Mutating a nanobody against an archaeal ParE toxin

The target is the ParE toxin of an archaeal type II toxin-antitoxin system, parDE: MINKEFIVQLSPELFKSKIEIEAELQNGNKTNEKLYSLILKAIQFLKEKRTGAPISKKLPIYEYYEKKYEITNLFMMDLTRGSRGFYTIVSGGELKVLQIILEVEETHKGYERKGKYN

The starting nanobody, numbered sequentially along its chain: QVQLVETGGGLVQPGGSLRLSCTASGFDFLFSGMNWVRQAPGKGLEWLSRIGALGAITKYADSVKGRFTISRDNAKNTLYLQMNSLQPDDTAVYFCARNEKPGGDTSLDSFSWGQGTQVTVSS

A model of the two together, with the target as the first chain:
């Protein structure tokens, strides 16, 4: 069994968000602190070599990233209390595997749910 | 600043092989679709091949399918074109090109271009 190097990366949009939130936090603005924590948890999930559940090609999030980045697979990781992360896996060259976190979603609560679909 | 630098061209006999390389900088290579395009003497630009962002999807023009192989090394920011079974009508300047917009558009008007590398197939 050949050992492969696993490399965790963020999509450009998610990376930009992470950097912007870090600047906000340094300035005492904690508005996006939960989202930042979820990004870090998503990174840790993959660094611990955990495996997410595959996502159907029929779902809008798959279609969106298929069009945008021509992905051929998509996985979901459960983070905390229904928050989710989505990533794709591609070859990074010989003996390298790239795990690319495309998006994290916070759990939505509130009036728009009325509980009908949960 | 987007930069694309092609290397690996040269003179080769009919039936021979060459591998072209294109080193990329100044943009997010991993998340960009990449292309090879050639221009034969006295002719217009001919799109040859595309490899998608992330590298999972490839596409080839009928004229080179089965003989040419596009690949990328995302860790080295390098695009490759392996050319086999070369014939005199493959003689051209070969360009590395980046899709400027997301998606699989192969329109030549939407590319950022390298300087090109000459391939000459002659006995």
């Amino acid at each position: 069994m050949i050992n492969k190097e696993f490399i965790v990366q963020l999509s450009p949009e998610l990376f930009k968000s992470k950097i912007e939130i870090e600047a906000e936090l340094q300035n005492g603005n904690k508005t996006n602190e939960k989202l930042y924590s979820l990004i870090l948890k998503a990174i840790q999930f993959l660094k611990e070599k955990r495996t997410g559940a595959p996502i159907s090609k029929k779902l809008p999030i798959y279609e969106y990233y298929e069009k945008k980045y021509e992905i051929t697979n998509l996985f979901m990781m459960d983070l905390t209390r229904g928050s989710r992360g989505f990533y794709t896996i591609v070859s990074g060259g010989e003996l390298k595997v790239l795990q690319i976190i495309l998006e994290v979603e916070e759990t939505h609560k509130g009036y728009e749910r009325k509980g009908k679909y949960n | 600043q987007v930069q694309l630098v092609e290397t690996g061209g040269g003179l080769v006999q009919p039936g021979g092989s060459l591998r072209l390389s294109c080193t990329a900088s100044g943009f997010d290579f991993l998340f960009s679709g990449m292309n090879w395009v050639r221009q034969a003497p006295g002719k217009g630009l001919e799109w040859l091949s595309r490899i998608g962002a992330l590298g999972a999807i490839t596409k080839y023009a009928d004229s080179v399918k089965g003989r040419f192989t596009i690949s990328r090394d995302n860790a080295k920011n390098t695009l490759y074109l392996q050319m086999n079974s070369l014939q005199p009508d493959d003689t051209a300047v070969y360009f590395c090109a980046r899709n400027e917009k997301p998606g699989g558009d192969t329109s030549l008007d939407s590319f950022s271009w390298g300087q090109g590398t000459q391939v000459t197939v002659s006995s």

All structures and binding changes here come from computer predictions, not from experiments.

1. The first variant has asparagine in place of Ile57, a CDR2 residue that rests against the target's Glu70 and Thr72. Engineered into the starting nanobody, the mutation is predicted to preserve binding. Asn57 only grazes Glu70, but the binder's Ala53 gains a backbone hydrogen bond to that glutamate, which may compensate. The starting sequence remains the working design.

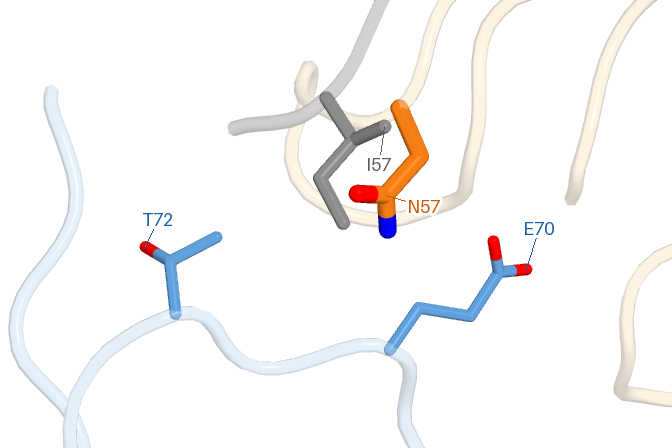
Asparagine in place of Ile57, with the old side chain gray, the new one orange, and the target's Glu70 and Thr72 blue. Throughout, dashed lines are the polar contacts of just the one model drawn; the text counts only contacts that most of the models share.

2. Isoleucine goes in place of Phe31 in CDR1, and phenylalanine in place of Leu54 in CDR2. Phe31 lies against the target's Ser11, Pro12, Tyr69 and Ile100, and Leu54 against its Tyr69 and Val90. Judged against the working design, the pair confers greatly diminished predicted binding. No reliable complex emerges. Both replacements are hydrophobic, so shape probably matters at one or both sites.

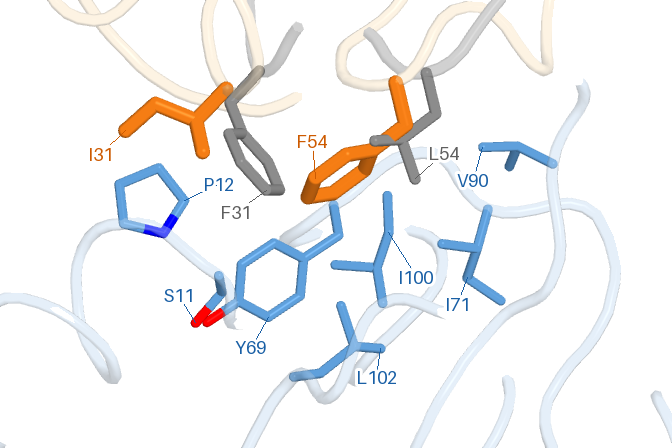
Isoleucine at 31 and phenylalanine at 54, with the target's Pro12, Tyr69, Val90 and Ile100.

3. Next is asparagine in place of Gly55, a CDR2 residue with no lasting hold on the target. The prediction: enhanced binding. Asn55 leans on the target's Glu70, and their backbones share a hydrogen bond. The binder's Ala53 also bonds to Glu70 and its Asp28 reaches the target's Pro12, though some packing elsewhere is lost. The loop seems better seated, and Asn55 joins the working design.

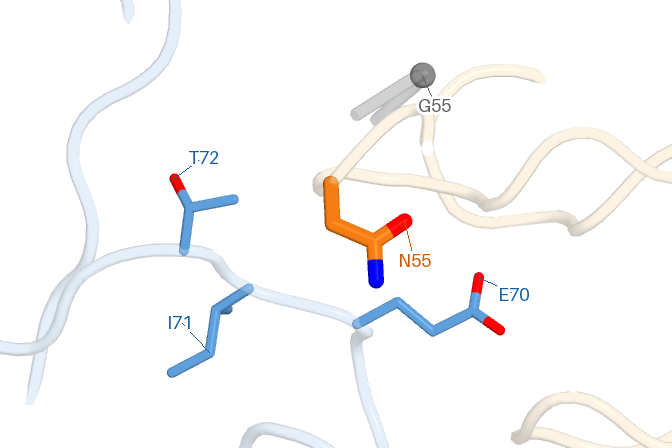
Asparagine in place of Gly55 near the target's Glu70 and Thr72, with the old binder laid onto the new pose.

4. This variant has methionine in place of Phe31, which spans the target's Pro12 and Tyr69, and lysine in place of Ala53, which touches its Glu70. Built into the working design, the mutations are expected to loosen binding sharply. The nanobody cannot be placed with confidence. Lysine might have paired with Glu70, but its bulk or the missing ring may outweigh that.

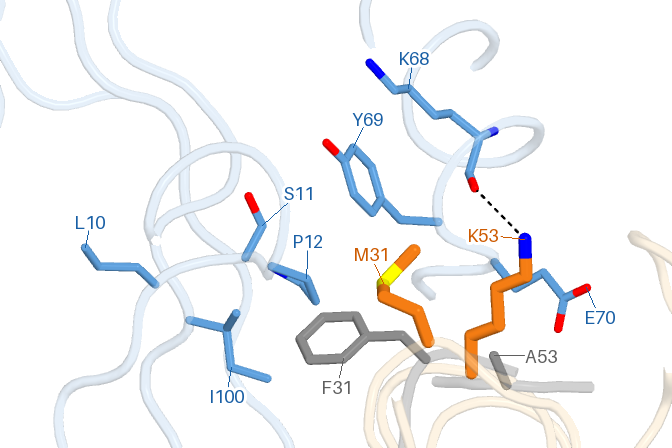
Methionine at 31 and lysine at 53, with the target's Pro12, Tyr69 and Glu70.

5. Serine goes in place of Gly52, which skims the target's Glu70, and tyrosine in place of Pro102, a CDR3 residue touching its Lys68. Compared with the working design, they confer essentially no change in predicted binding. Tyr102 spreads over the target's Glu13, Lys68 and Tyr69, but the binder's Ala53 and Leu54 lose packing, possibly cancelling the gain. Neither mutation is kept.

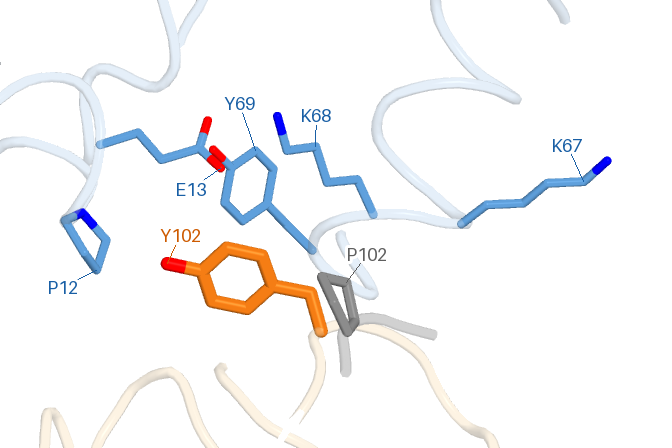
Tyrosine in place of Pro102, with the target's Glu13, Lys68 and Tyr69.

6. Now serine stands alone in place of Gly52, at the edge of the target's Glu70. The predicted effect on binding: next to none. Ser52 stays peripheral and is not kept. As in variant 5, Asn55 gains contacts with the target's Glu70 and Thr72 while Ala53 and Leu54 lose packing, so serine likely drives that trade.

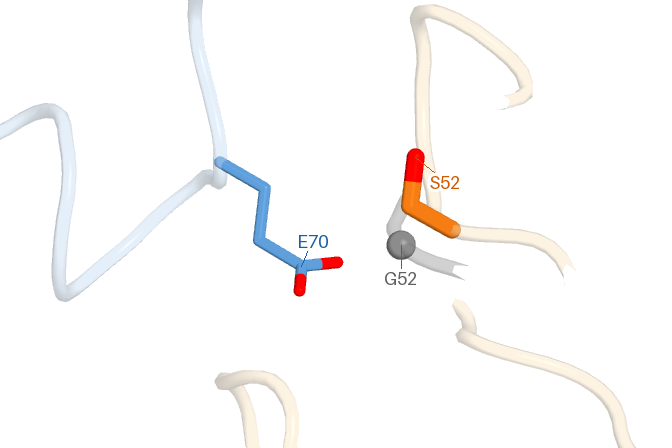
Serine in place of Gly52, beside the target's Glu70.

7. Serine goes in place of Asn55, which meets the target's Glu70 backbone to backbone. Introduced into the working design, the mutation loosens modelled binding. Ser55 keeps both the hydrogen bond and the packing, so the contacts do not explain the loss. Asn55 stays.

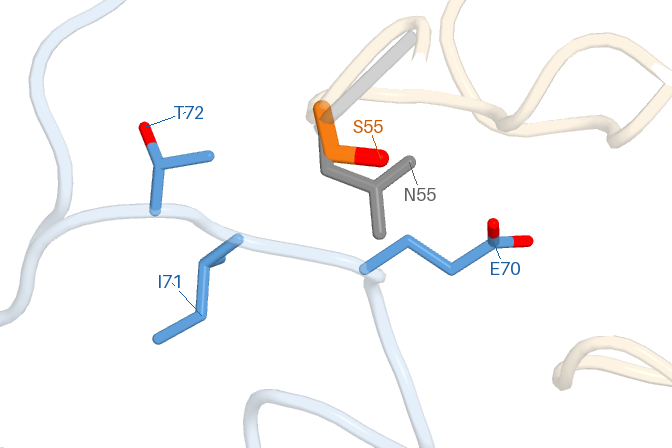
Serine in place of Asn55, with the target's Glu70, Ile71 and Thr72.

8. This variant combines leucine in place of Ala53, which bonds to the target's Glu70, with tyrosine in place of Pro102, which touches its Lys68. Judged against the working design, the pair confers greatly improved predicted binding. Leu53 covers the target's Tyr69 and Glu70, while Tyr102 lies along its Lys68 and Tyr69 and hydrogen bonds to its Glu13. The binder's Asn55 now uses its side chain to bond to the Glu70 backbone. Tyrosine brought no net gain in variant 5, so the two may cooperate around Tyr69, although leucine's separate effect is unknown. Both enter the working design.

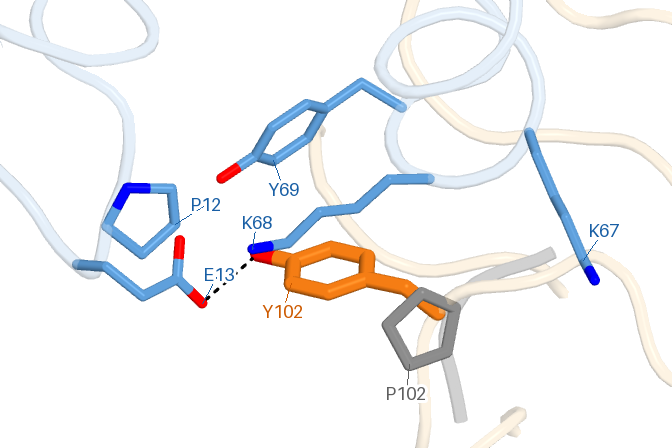
Tyrosine in place of Pro102, near the target's Pro12, Glu13, Lys68 and Tyr69.

9. Here serine goes in place of Phe31, on the target's Pro12 and Tyr69 patch, and lysine in place of Ile57, now only brushing its Glu70. The prediction: much reduced binding. No dependable pose results. Serine would leave the nonpolar patch uncovered, a plausible cause, though lysine may contribute.

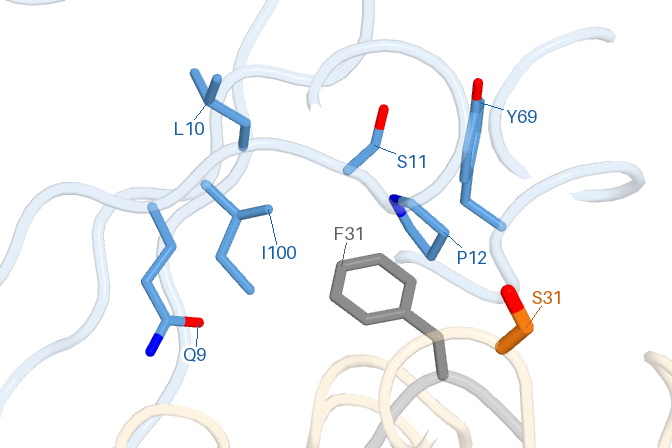
Serine in place of Phe31, with the target's Ser11, Pro12, Tyr69 and Ile100.

10. Threonine goes in place of Asn55 and leucine in place of Tyr102, residues that hydrogen bond to the target's Glu70 and Glu13 respectively. Engineered into the working design, they are predicted to weaken binding severely. The complex is too uncertain to read. Leucine has no hydroxyl and threonine has less reach than asparagine, so both bonds could suffer.

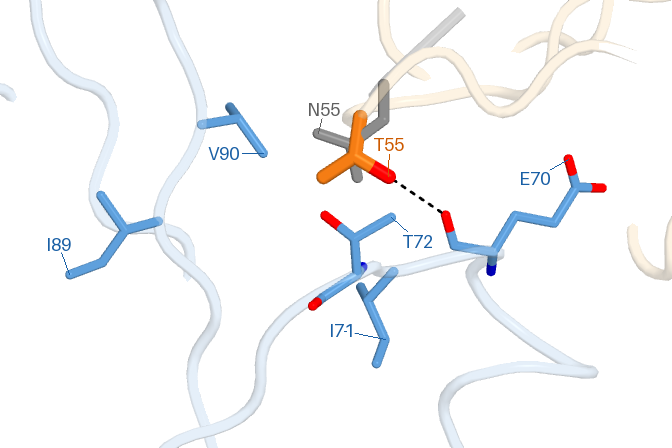
Threonine in place of Asn55, with the target's Glu70, Ile71 and Thr72.

11. Lysine in place of Phe31 and serine in place of Leu53 change two residues that contact the target's Tyr69. Set against the working design, they confer far weaker computed binding. The nanobody shifts: Lys31 forms a salt bridge with the target's Glu13, Tyr102 loses its bond to that residue, and Ser53 makes only glancing contact. A new charge pair apparently cannot replace the nonpolar packing.

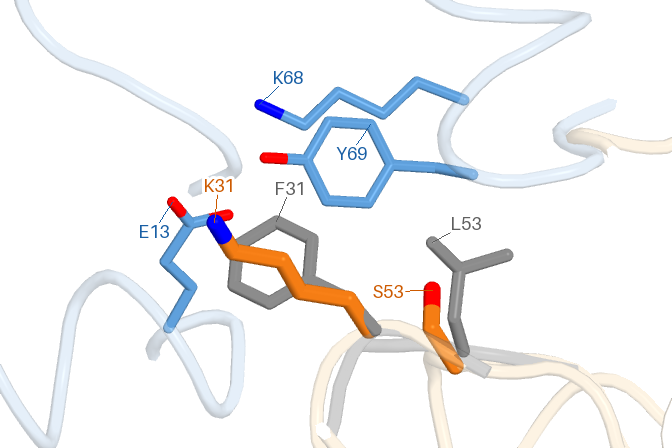
Lysine at 31 and serine at 53 near the target's Glu13, Lys68 and Tyr69, with the old binder laid onto the new pose.

12. Next come isoleucine in place of Phe31 and arginine in place of Tyr102, two rings that touch the target's Tyr69. The predicted result: a steep drop in binding. No trustworthy arrangement is found. Lost aromatic packing is a likely reason, but this variant cannot divide the blame.

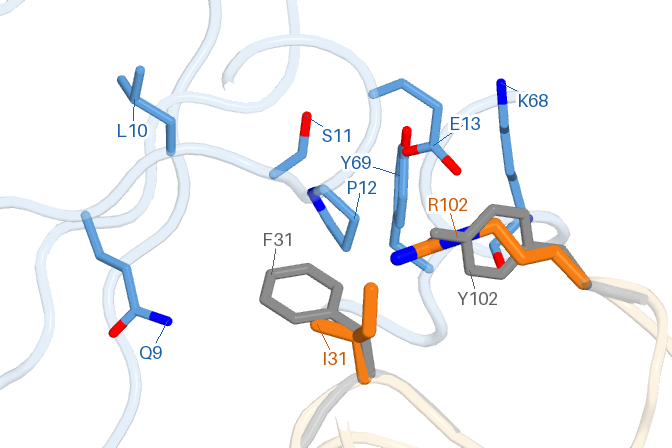
Isoleucine at 31 and arginine at 102, laid onto the earlier design's pose near the target's Pro12, Glu13 and Tyr69.

13. Arginine alone goes in place of Tyr102, which contacts the target's Glu13, Lys68 and Tyr69. Built into the working design, the mutation is expected to loosen binding greatly. Arg102 forms a salt bridge with Glu13 and still meets Tyr69, but no longer lies against Lys68. A neutral ring probably suits that lysine better than another positive charge does.

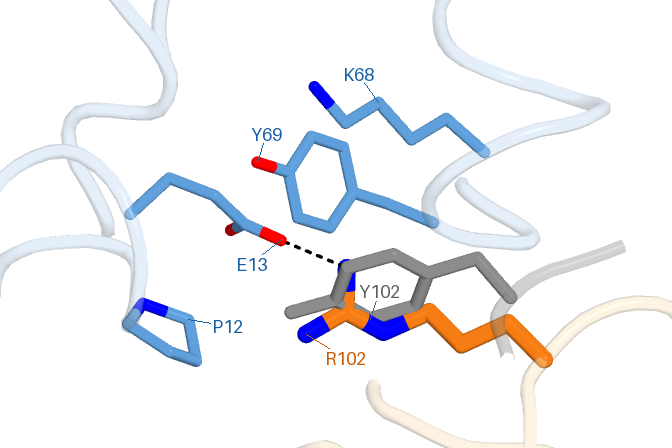
Arginine in place of Tyr102, with the target's Glu13, Lys68 and Tyr69.

14. Glycine in place of Asn55 and proline in place of Tyr102 restore the starting residues at sites bonded to the target's Glu70 and Glu13. Judged against the working design, they confer greatly diminished predicted binding. Neither keeps a stable contact. Leu53 is the only mutation left, so it does not appear sufficient by itself.

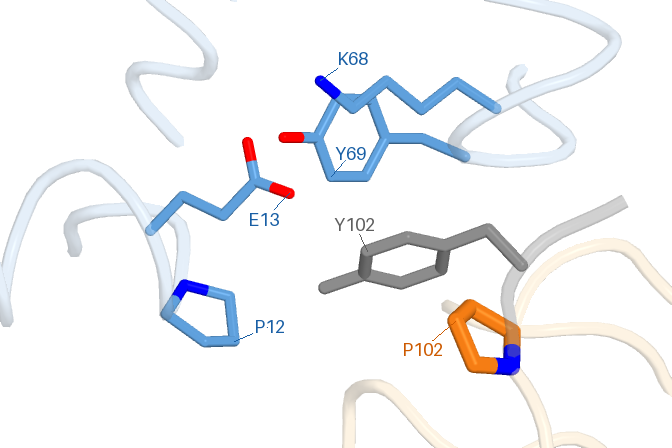
Proline in place of Tyr102, with the target's Glu13, Lys68 and Tyr69.

15. This variant has arginine in place of Tyr102, the partner of the target's Glu13, and alanine in place of Gly103, which brushes its Lys67 and Lys68. The prediction: much weaker binding. There is no convincing pose. Arginine alone was costly in variant 13, and alanine evidently does not rescue it.

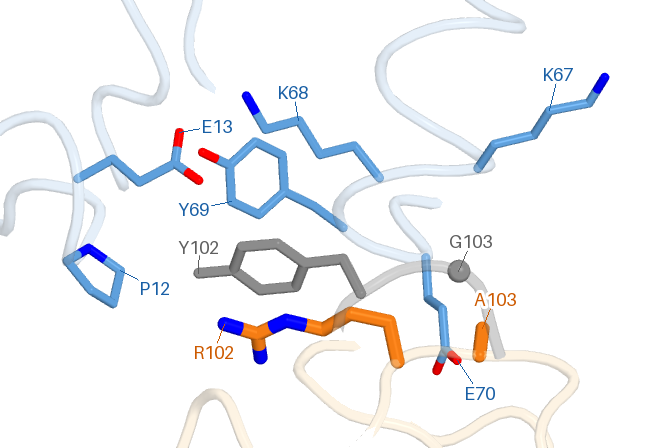
Arginine at 102 and alanine at 103, with the target's Glu13, Lys67, Lys68 and Tyr69.

16. Histidine goes in place of Arg50, a CDR2 residue salt-bridged to the target's Glu70, and asparagine in place of Leu53, which covers its Tyr69 and Glu70. Introduced into the working design, they sharply loosen modelled binding. The nanobody's position becomes uncertain. Histidine is shorter and mostly uncharged, and asparagine is polar, so either could undo an interaction.

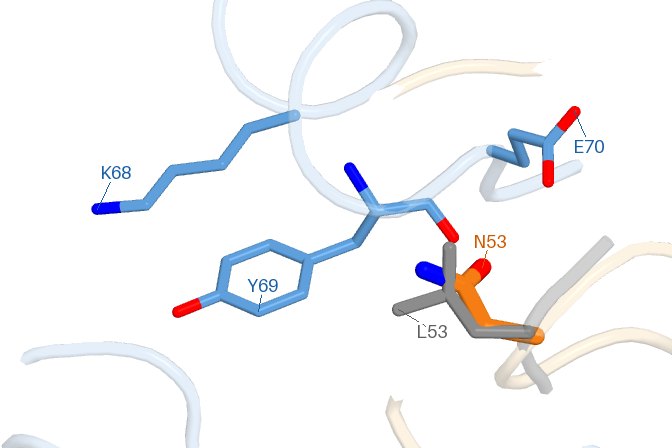
Asparagine in place of Leu53, with the target's Lys68, Tyr69 and Glu70.

17. Phenylalanine goes in place of Leu30, a CDR1 residue grazing the target's Gln9 and Leu98, and valine in place of Leu53, on its Tyr69 and Glu70. Compared with the working design, they confer far poorer predicted binding. Phe30 settles against the target's Leu98 and Ile100, and Val53 keeps leucine's partners, but Tyr102 loses its hydrogen bond to the target's Glu13. That loss may matter, and either mutation could cause it.

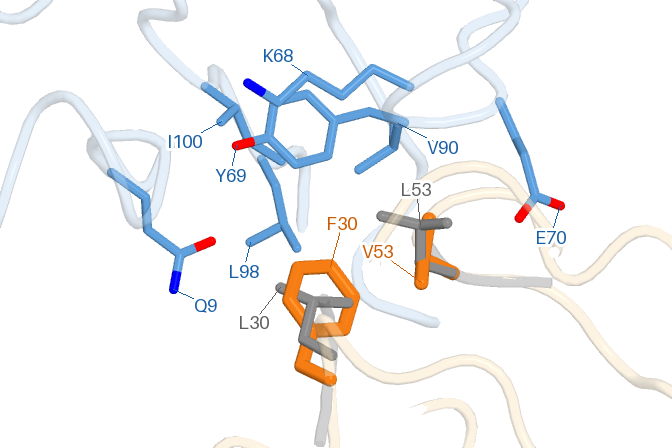
Phenylalanine at 30 and valine at 53, with the target's Tyr69, Glu70, Leu98 and Ile100.

18. Isoleucine goes in place of Leu53, against the target's Tyr69 and Glu70. The predicted effect: reduced binding. Ile53 touches the same residues, but neighbouring Leu54 loses contact with the target's Ile100. Branching close to the backbone, which valine shares, may fit this loop less well. Leu53 stays.

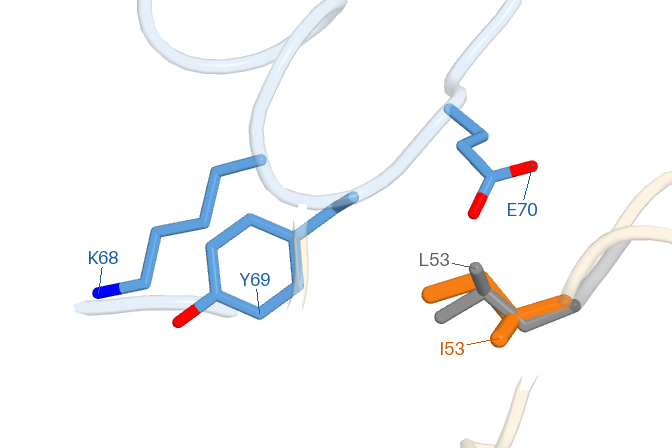
Isoleucine in place of Leu53, with the target's Lys68, Tyr69 and Glu70.

The best design is variant 8, which carries Leu53, Asn55 and Tyr102, has a confidently modelled interface, and is predicted to bind far better than the start: QVQLVETGGGLVQPGGSLRLSCTASGFDFLFSGMNWVRQAPGKGLEWLSRIGLLNAITKYADSVKGRFTISRDNAKNTLYLQMNSLQPDDTAVYFCARNEKYGGDTSLDSFSWGQGTQVTVSS

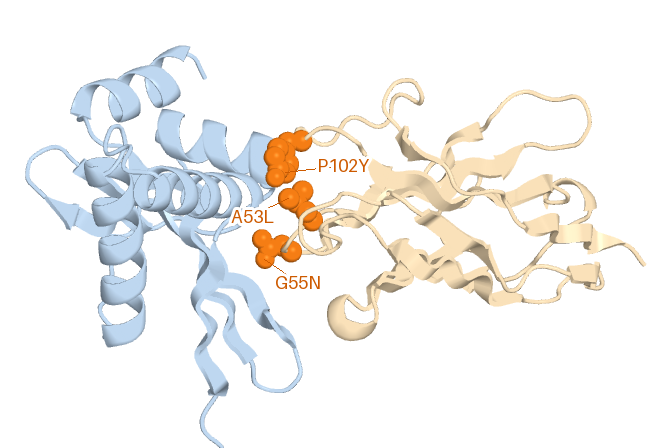
The final complex, with the target pale blue, the binder pale orange and the mutated side chains as orange spheres.

The predictions favor a binder that surrounds the target's Tyr69 with nonpolar and aromatic side chains and offers polar partners to its Glu13 and Glu70. On the nanobody, that means phenylalanine at 31, leucine at 53, and tyrosine at 102, whose ring packs while its hydroxyl reaches Glu13. Arginine at 50 pairs with the charge of Glu70, and asparagine at 55 bonds to its backbone. The binder's Asp28 and Leu54 add contacts with the target's Pro12 and Ile100, while positions 52 and 57 each tolerate a small polar replacement.

The predictions disfavor arginine at 102, isoleucine at 53 and serine at 55. Every replacement of Phe31 also fares badly, though always alongside another mutation. Trading a ring for a charge looks worth avoiding: both variants that gain a salt bridge to the target's Glu13 this way are predicted to bind far worse.